# Nanobody Edits Against a Bacteroidota RelE/ParE Family Toxin

The target is a type II toxin-antitoxin system toxin of the RelE/ParE family, from Bacteroidota.

Target sequence: MKRYTVVVSQTAERELSKLPARTVERIINVLKSLEQNPRPVSCRKLKGYKNLWRFRIGDYRVIYSIDDIILLVDVREAGHRKDIYNKL

Starting nanobody, numbered sequentially like the target: QVQLVESGGGLVQPGGSLRLSCAASGFTYRILAMGWYRQAPGKQRELVARFYSDGDTEYADSVKGRFTISGDNAKNTVYLQMNSLKPEDTAVYYCNAWTKLGPDINIYVSYWGQGTQVTVSS

Folding the sequences together gives this model.
Amino acid sequence: MKRYTVVVSQTAERELSKLPARTVERIINVLKSLEQNPRPVSCRKLKGYKNLWRFRIGDYRVIYSIDDIILLVDVREAGHRKDIYNKL
Amino acid sequence: QVQLVESGGGLVQPGGSLRLSCAASGFTYRILAMGWYRQAPGKQRELVARFYSDGDTEYADSVKGRFTISGDNAKNTVYLQMNSLKPEDTAVYYCNAWTKLGPDINIYVSYWGQGTQVTVSS
Repeated sequence: MKRYTVVVSQTAERELSKLPARTVERIINVLKSLEQNPRPVSCRKLKGYKNLWRFRIGDYRVIYSIDDIILLVDVREAGHRKDIYNKL
Repeated sequence: QVQLVESGGGLVQPGGSLRLSCAASGFTYRILAMGWYRQAPGKQRELVARFYSDGDTEYADSVKGRFTISGDNAKNTVYLQMNSLKPEDTAVYYCNAWTKLGPDINIYVSYWGQGTQVTVSS
């Protein structure tokens, strides 16, 4: 059974610290589940980017990448969906 | 606040050696792993080597047999011994560390150093 290491970038960690507490709790629960399944049906691959995926919680989204060789989920960004697209 | 301090970069001739060091400080929760990435001009940052707190290691194929990563968990320090250096090893080398996000959570935060230049040229 493959287990992925879920790692949050400094940028994403700072962004999470600014979000409402209930939203952060929901995001953390999804991140925990990525350890076992990095490609759940609720997540979508971003077009035009290699190995970038996203999931949404309300008006917020989380962008992450997957490396199947070293079993790594790398959380790149988290924030209000209008703000994230401007940073990619 | 977590800080990573890198040292040991420089200019070296092909076939030469360098030893990089990186010390972590200011972390609240356990460090799972420390490692080295590199980025050459016009290229994406790539993993070079990683040292896990349990002693496991990972290497990029391009450096296997030439580079050795080691760590001192008591000092939260990782070392990269780079032997048989080639011009294609020229890059900025970045230290990376993964620390736990919280005491009961198996999610980690990734921290980066400022980078140290390694130049292999005659």

Every structure and every ranking below was computed by prediction; none was measured.

## L101Q/I107L/Y108L

The first step changed three residues in CDR3, the nanobody's third binding loop. Leu101 had brushed the target's Glu13 and Ile28. Ile107 had packed against target Val6, Ile28 and Leu31. Tyr108 had rested on target Thr5, while its backbone hydrogen-bonded with the backbones of Val6 and Val8. The combination ranked lower than the starting design, which remained the current lead. None of the three new side chains was placed with confidence. One possible reason is that leucine at 108 lacks tyrosine's aromatic ring, but the edits were not separated.

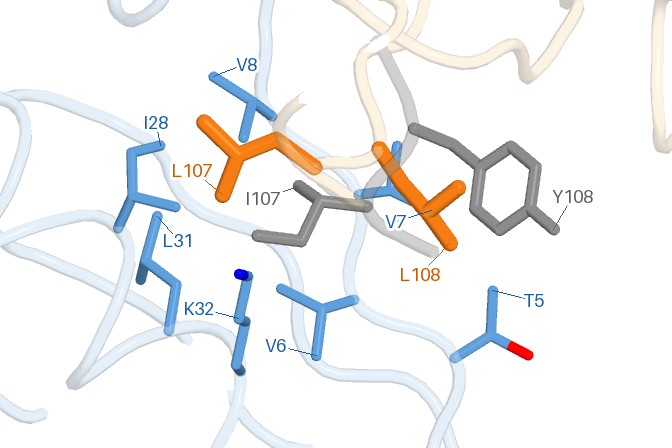
Y108L and I107L laid onto the earlier design's pose, with the old side chains gray, the new ones orange and target residues including Thr5, Val6, Ile28 and Leu31 blue. Only one of the repeated predictions is pictured each time, with dashes for its possible hydrogen bonds; the description keeps to bonds found in a majority of the models.

## Y108R/S110P/Y111S

This step again changed Tyr108, with its Thr5 contact and backbone bonds, along with two neighbors in CDR3. The backbone of Ser110 had hydrogen-bonded with the backbones of target Val8 and Gln10, and Tyr111 had packed on Gln10. Together the edits were computed to be unfavorable, and the current lead stayed in place. The predicted positions of all three replacements were unreliable. Proline lacks the backbone N–H of other residues, which may have disturbed the pairing at 110, although the other two edits could have contributed as much.

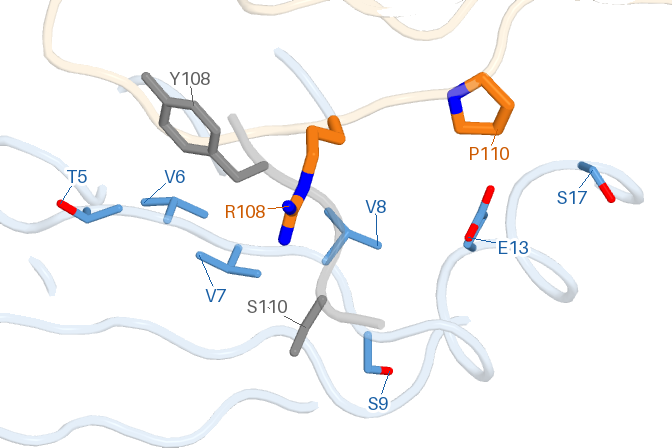
Y108R and S110P beside target residues including Thr5, Val6, Val8 and Glu13.

## W98L

Trp98, also in CDR3, had spread over the target's Thr5, Val7 and Leu72. Here it was replaced alone by leucine. The edit was predicted to destabilize the complex, so tryptophan was kept. Leucine's position against the target could not be predicted with confidence. Leucine is hydrophobic too, but smaller and not aromatic, so it probably covered less of this patch.

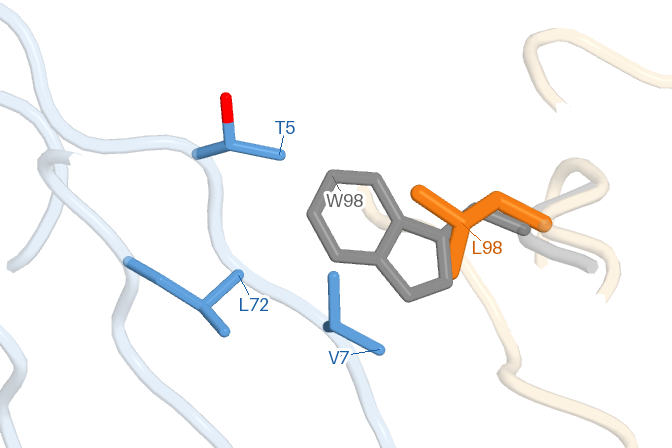
W98L beside target residues Thr5, Val7 and Leu72.

## V109I

Val109 in CDR3 had packed against target Glu13. The edit to isoleucine made the side chain slightly larger without changing its hydrophobic character. The predicted effect was positive, and V109I was carried forward into a new current lead. Ile109 kept the same contact with Glu13. Its extra carbon may have filled the space beside the carbon chain of that glutamate a little better, though the list of contacts itself did not change.

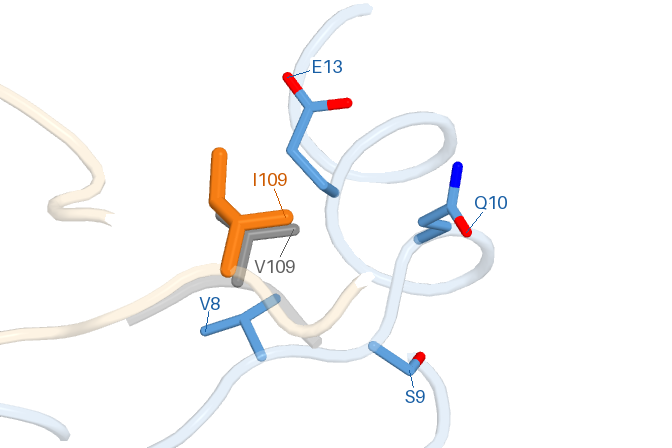
V109I beside target residues Val8, Ser9, Gln10 and Glu13.

## I107L/Y108H/Y111R

Three CDR3 residues changed together. Ile107 had packed on target Val6, Ile28 and Leu31; Tyr108 had covered Thr5 and paired through its backbone with Val6 and Val8; Tyr111 had packed on Gln10. The set ranked much lower, and the current lead was unchanged. No dependable placement emerged for leucine, histidine or arginine. Two aromatic tyrosines had given way to more polar side chains, which may have weakened the packing, but the share of each edit is unknown.

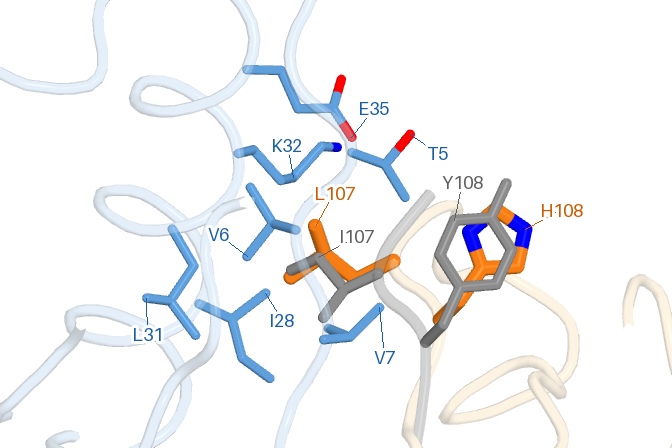
I107L and Y108H beside target residues including Thr5, Val6, Ile28 and Leu31.

## I107V

Ile107 was next changed alone, to valine. In the current lead it still packed against the target's Val6, Ile28 and Leu31, all hydrophobic. The edit was computed to be unfavorable and was not kept. Valine's pose at this position was uncertain. It is one carbon shorter than isoleucine, so a loss of hydrophobic packing is a plausible reason in this version of the nanobody.

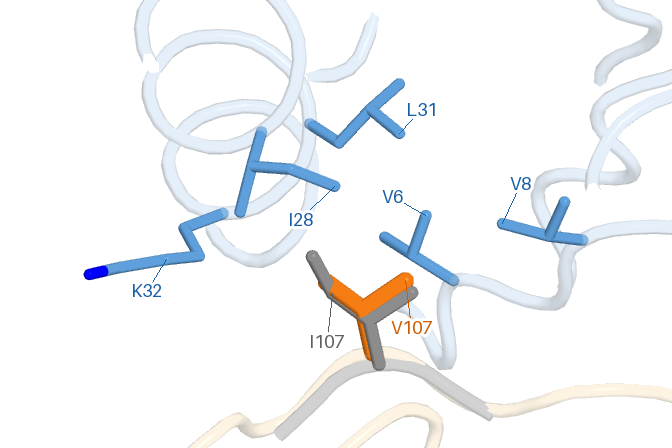
I107V beside target residues Val6, Val8, Ile28, Leu31 and Lys32.

## L32Y/G102R/I105L

This step joined one edit in CDR1, L32Y, to two in CDR3. In the current lead, none of Leu32, Gly102 and Ile105 held a steady contact with the target. The combination was predicted to stabilize the complex by a large margin, and all three edits were carried forward. Arg102 formed a salt bridge with target Glu25, and Leu105 packed on Ile28 and Lys32. Tyr32 still lacked a steady target contact. Elsewhere, Ser110 gained packing on Val7 while Ile107 lost its contact with Ile28. The opposite charges of Arg102 and Glu25 offer a likely partial reason, but the three edits were not tested apart.

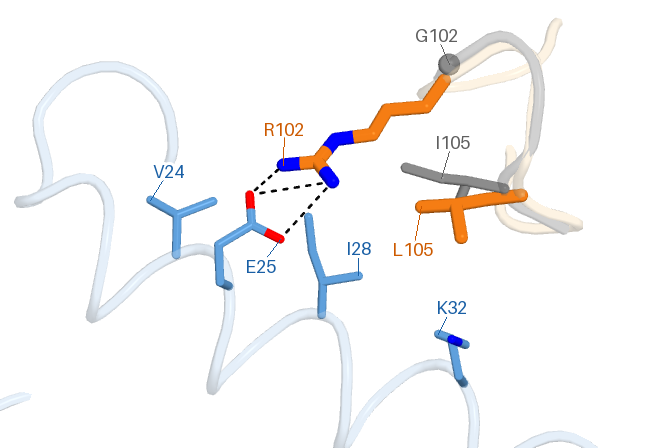
G102R and I105L beside target residues Val24, Glu25, Ile28 and Lys32.

## R102H/L105V/I109R

Here the edits fell on three CDR3 residues of the new current lead: Arg102, bridged to target Glu25; Leu105, packed on Ile28 and Lys32; and Ile109, packed on Glu13. The predicted effect was strongly negative, and the lead was retained. Confidence was lost in the placement of all three side chains. Histidine usually carries less positive charge than arginine, so a weaker attraction to Glu25 may have contributed, alongside whatever the other two edits cost.

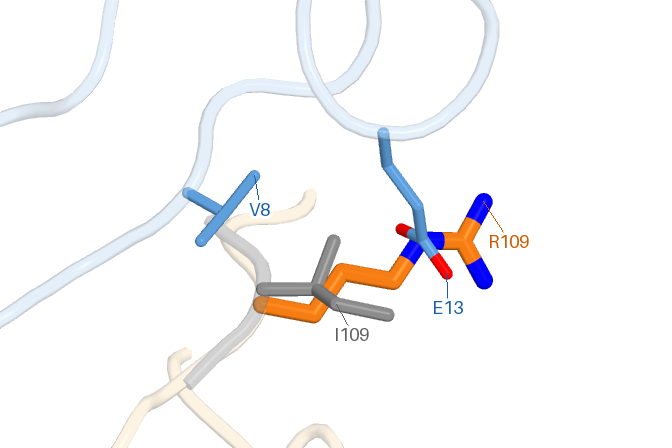
I109R beside target residues Val8 and Glu13.

## I107W/I109L/Y111W

Two tryptophans and a leucine entered CDR3 in this step. Ile107 now packed on target Leu31 and Lys32, Ile109 on Glu13, and Tyr111 on Gln10. The variant ranked far lower than the current lead, which did not change. No trustworthy pose was obtained for any of the new residues. Tryptophan is much larger than isoleucine, and crowding at 107 is one possible cause; the result cannot be assigned to that edit alone.

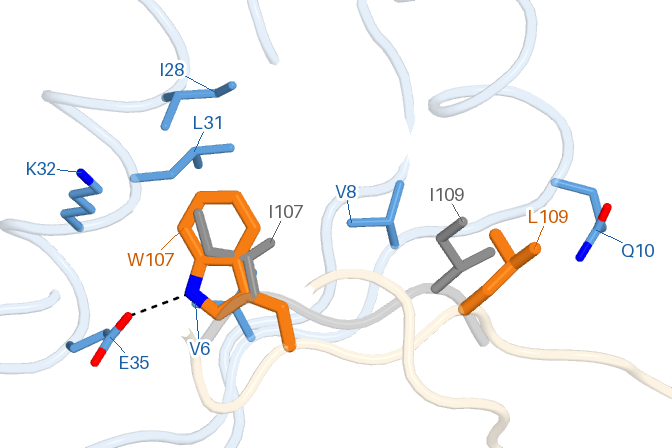
I107W and I109L beside target residues including Val6, Glu13's neighbor Gln10, Ile28 and Leu31.

## Y108H

Tyr108 was tested alone, with histidine in its place. Its side chain had packed on target Thr5, and its backbone had hydrogen-bonded with the backbones of Val6 and Val8. The edit was predicted to destabilize the complex, and tyrosine was retained. Both backbone hydrogen bonds survived, but the packing on Thr5 did not. Asn106 gained a hydrogen bond to target Glu35, evidently without making up the difference. Histidine's smaller, more polar ring probably covered Thr5 less well.

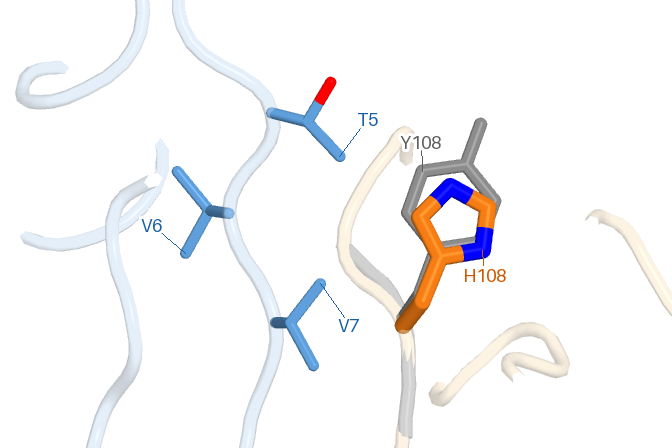
Y108H beside target residues Thr5, Val6 and Val7.

## Y108D

The same position then received aspartate, again as a single edit. The starting point was identical: Tyr108 on target Thr5, with backbone hydrogen bonds to Val6 and Val8. This change was computed to be highly unfavorable, and the current lead stood. The model gave no reliable position for Asp108. Aspartate is small, negatively charged and without a ring, so it was likely a poor substitute for tyrosine's broad aromatic surface.

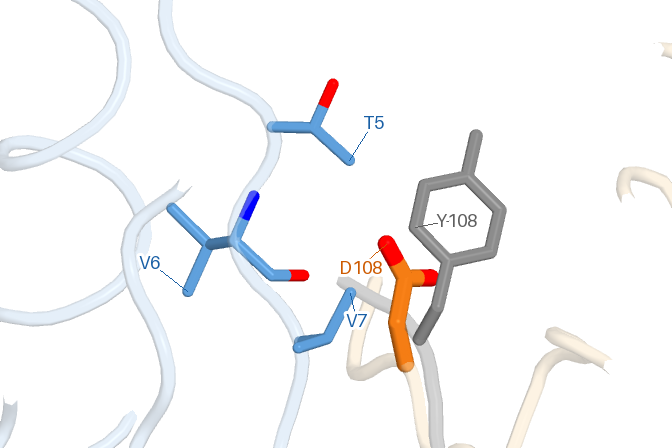
Y108D laid onto the earlier design's pose, beside target residues Thr5, Val6 and Val7.

## L105D/Y108E/I109R

This step put charged residues at three CDR3 positions. Leu105 had packed on target Ile28 and Lys32, Tyr108 on Thr5, and Ile109 on Glu13. The combination ranked far lower and was set aside. Even so, many contacts were modelled. Asp105 kept Lys32 but lost Ile28. Glu108 kept the backbone bonds and packed on Val7 instead of Thr5. Arg109 formed a salt bridge with Glu13. Leu101 gained packing on Val8 and Glu13, and Arg102 on Ile28, while Ser110 lost Val7 and Tyr111 lost Gln10. Replacing hydrophobic and aromatic surface with charge may have cost more than the new salt bridge returned.

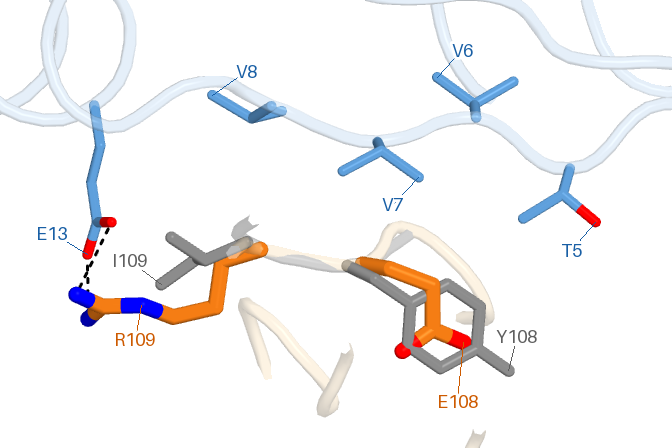
Y108E and I109R beside target residues including Thr5, Val7, Val8 and Glu13.

## E58Y

Glu58 lies in CDR2, the second binding loop, and had no steady contact with the target. It was changed alone to tyrosine. The predicted effect was positive, and E58Y joined the current lead. Tyr58 packed on target Ile70, while Ser110 lost its packing on Val7. An uncharged aromatic side chain suits a hydrophobic isoleucine better than a charged glutamate does, which is the likely reason.

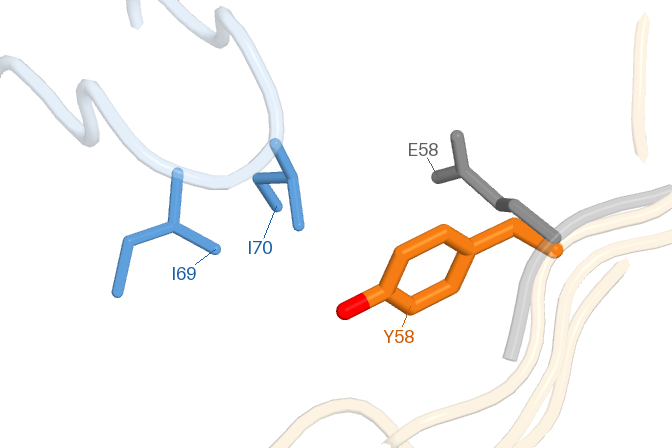
E58Y beside target residues Ile69 and Ile70.

## L101S/S110P/Y111F

Three CDR3 residues were edited. Leu101 had brushed target Val8, Glu13 and Ile28; the backbone of Ser110 had hydrogen-bonded with that of Val8; and Tyr111 had packed on Gln10. The set was predicted to destabilize the complex severely, leaving the current lead as it was. None of the replacements settled into a confident position. Serine at 101 gave up hydrophobic surface, and proline at 110 may again have disrupted backbone pairing, but the edits' separate effects remain unknown.

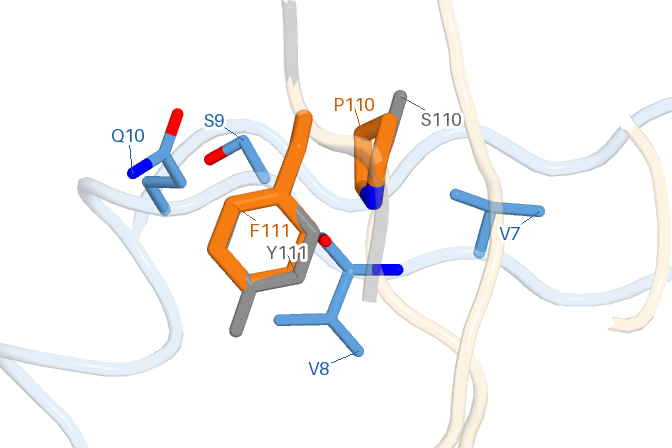
S110P and Y111F laid onto the earlier design's pose, beside target residues Val7, Val8, Ser9 and Gln10.

## I107V

Valine was tried once more at position 107, now in a nanobody that also carried Tyr32, Tyr58, Arg102 and Leu105. Ile107 had packed on target Val6, Leu31 and Lys32. This time the edit ranked about level with the current lead, and isoleucine was kept. Val107 held Leu31 and Lys32 but lost Val6, while Tyr108 gained packing on Val7. That gain may have offset the smaller side chain, so the preference for isoleucine appears to depend on the rest of the design.

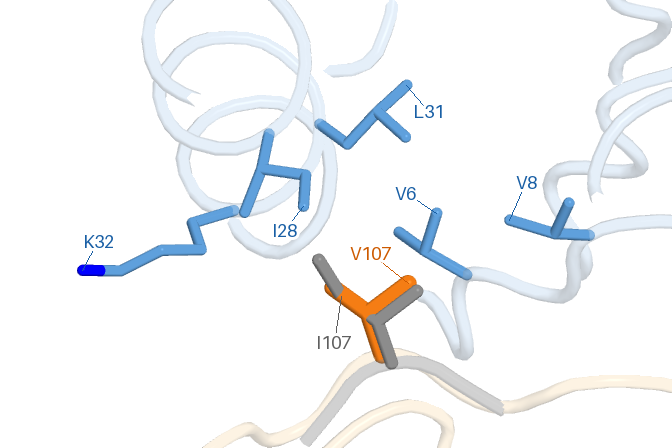
I107V beside target residues Val6, Val8, Ile28, Leu31 and Lys32.

## Y32F/W98L/N106P

This step combined a CDR1 edit with two in CDR3. Tyr32 had no steady target contact, Trp98 packed on target Thr5, Val7 and Leu72, and Asn106 grazed Val6. The computed result was strongly unfavorable, and none of the edits was adopted. Leu98 retained only Val7 of tryptophan's three contacts. Phe32 touched Thr5 lightly, Pro106 packed on Glu35, and Ile107 regained Ile28. The lost coverage at 98 is a reasonable suspect, in keeping with the earlier single edit there, but it was not isolated here.

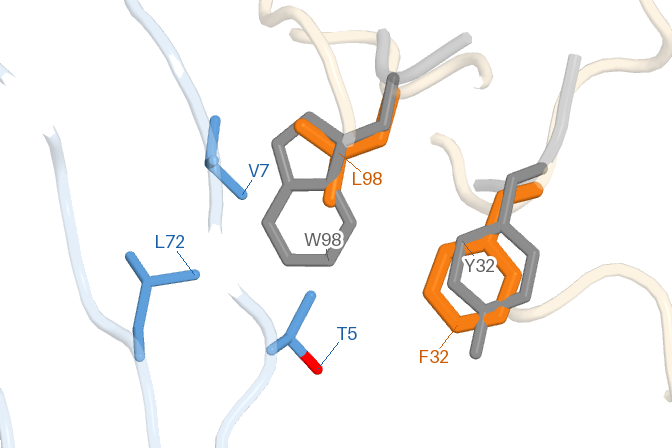
W98L and Y32F beside target residues Thr5, Val7 and Leu72.

## R50K/L105M/I109V

All three edits here were conservative. Arg50 in CDR2 had grazed target Ile70, Leu105 had packed on Ile28 and Lys32, and Ile109 on Glu13. The combination ranked lower, and the current lead was kept. Met105 and Val109 preserved the contacts of the residues they replaced, while Lys50 lost the light touch on Ile70. These small differences do not clearly explain the outcome.

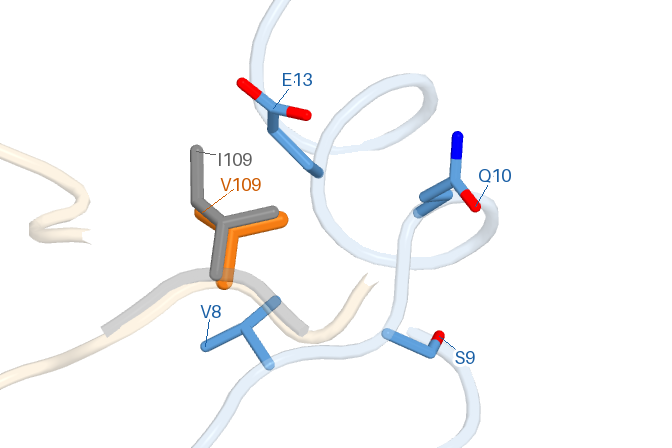
I109V beside target residues Val8, Ser9, Gln10 and Glu13.

## D56S/K100P/N106T

Asp56 in CDR2 and Lys100 in CDR3 had no steady target contacts, and Asn106 only grazed target Val6. All three were changed together. The step was computed to be favorable, and its edits were carried forward as the current lead. Thr106 formed a hydrogen bond to target Glu35, and Ser110 regained packing on Val7, while Leu105 let go of Lys32. Ser56 and Pro100 still made no steady contact. The new polar contact at 106 may have helped, but the contributions of the other edits are unresolved.

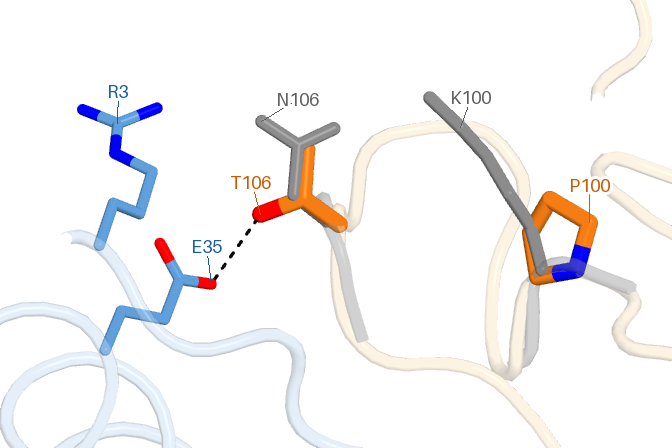
N106T and K100P beside target residues Arg3 and Glu35.

## L101Y

Leu101 in CDR3 had brushed target Glu13 and Ile28. It was changed alone to tyrosine. The predicted effect was essentially neutral, so leucine stayed. Tyr101 packed on Glu13, Leu16 and Ile28, a fuller set of contacts than before. Why these brought no predicted gain is not apparent from the contacts.

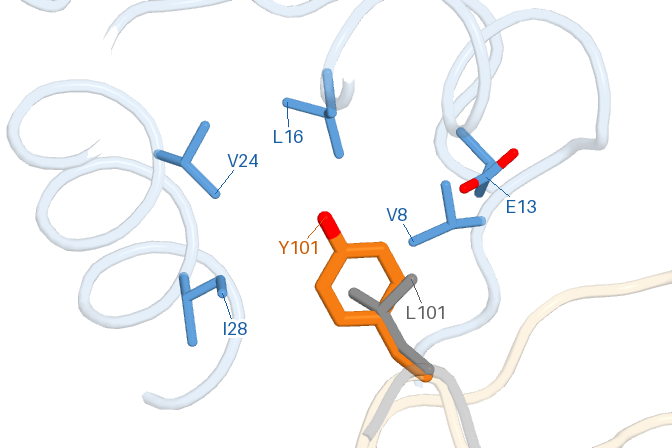
L101Y beside target residues Val8, Glu13, Leu16, Val24 and Ile28.

## The resulting design

The best design was the current lead left by D56S/K100P/N106T. Relative to the start, it carried L32Y, D56S, E58Y, K100P, G102R, I105L, N106T and V109I, and it ranked far higher.

Final nanobody: QVQLVESGGGLVQPGGSLRLSCAASGFTYRIYAMGWYRQAPGKQRELVARFYSDGSTYYADSVKGRFTISGDNAKNTVYLQMNSLKPEDTAVYYCNAWTPLRPDLTIYISYWGQGTQVTVSS

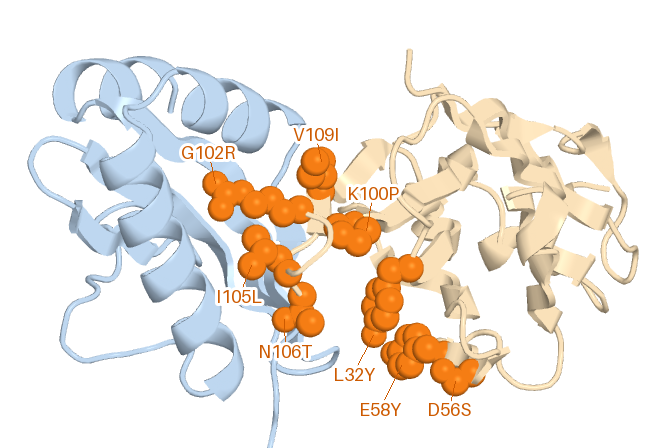
The whole final complex, with the target pale blue, the binder pale orange and the side chains that differ from the start shown as orange spheres.

## What this target wants from a binder

The predictions favor a CDR3 that lies along the target's strand residues Thr5 to Val8 and reaches its helices. Position 98 favors tryptophan over Thr5, Val7 and Leu72; leucine ranked lower there alone. Position 108 favors tyrosine on Thr5. Histidine alone ranked lower and aspartate much lower, even though histidine kept the backbone bonds to Val6 and Val8.

Position 107 wants a medium-sized hydrophobic side chain against Val6 and Leu31. Isoleucine is the safe choice, with valine its equal in one version of the design but not in another. At 109, isoleucine ranked above valine beside Glu13, and an arginine that bridged Glu13 came only within sets that fell sharply.

Other preferences are less certain because edits came together. Arginine at 102 can pair with Glu25, leucine at 105 can pack on Ile28, and threonine at 106 can hydrogen-bond to Glu35. Serine at 110 and tyrosine at 111 were never bettered, but their replacements were always tested in groups. In CDR2, tyrosine at 58 has clearer support, from a single edit that placed it on Ile70.

The predictions advise against shrinking the aromatic residues at 98 and 108 or putting acid at 108. They also urge caution with proline at 110, which appeared in two losing combinations. Finally, added contacts are no guarantee: tyrosine at 101 gained several without improving the predicted ranking.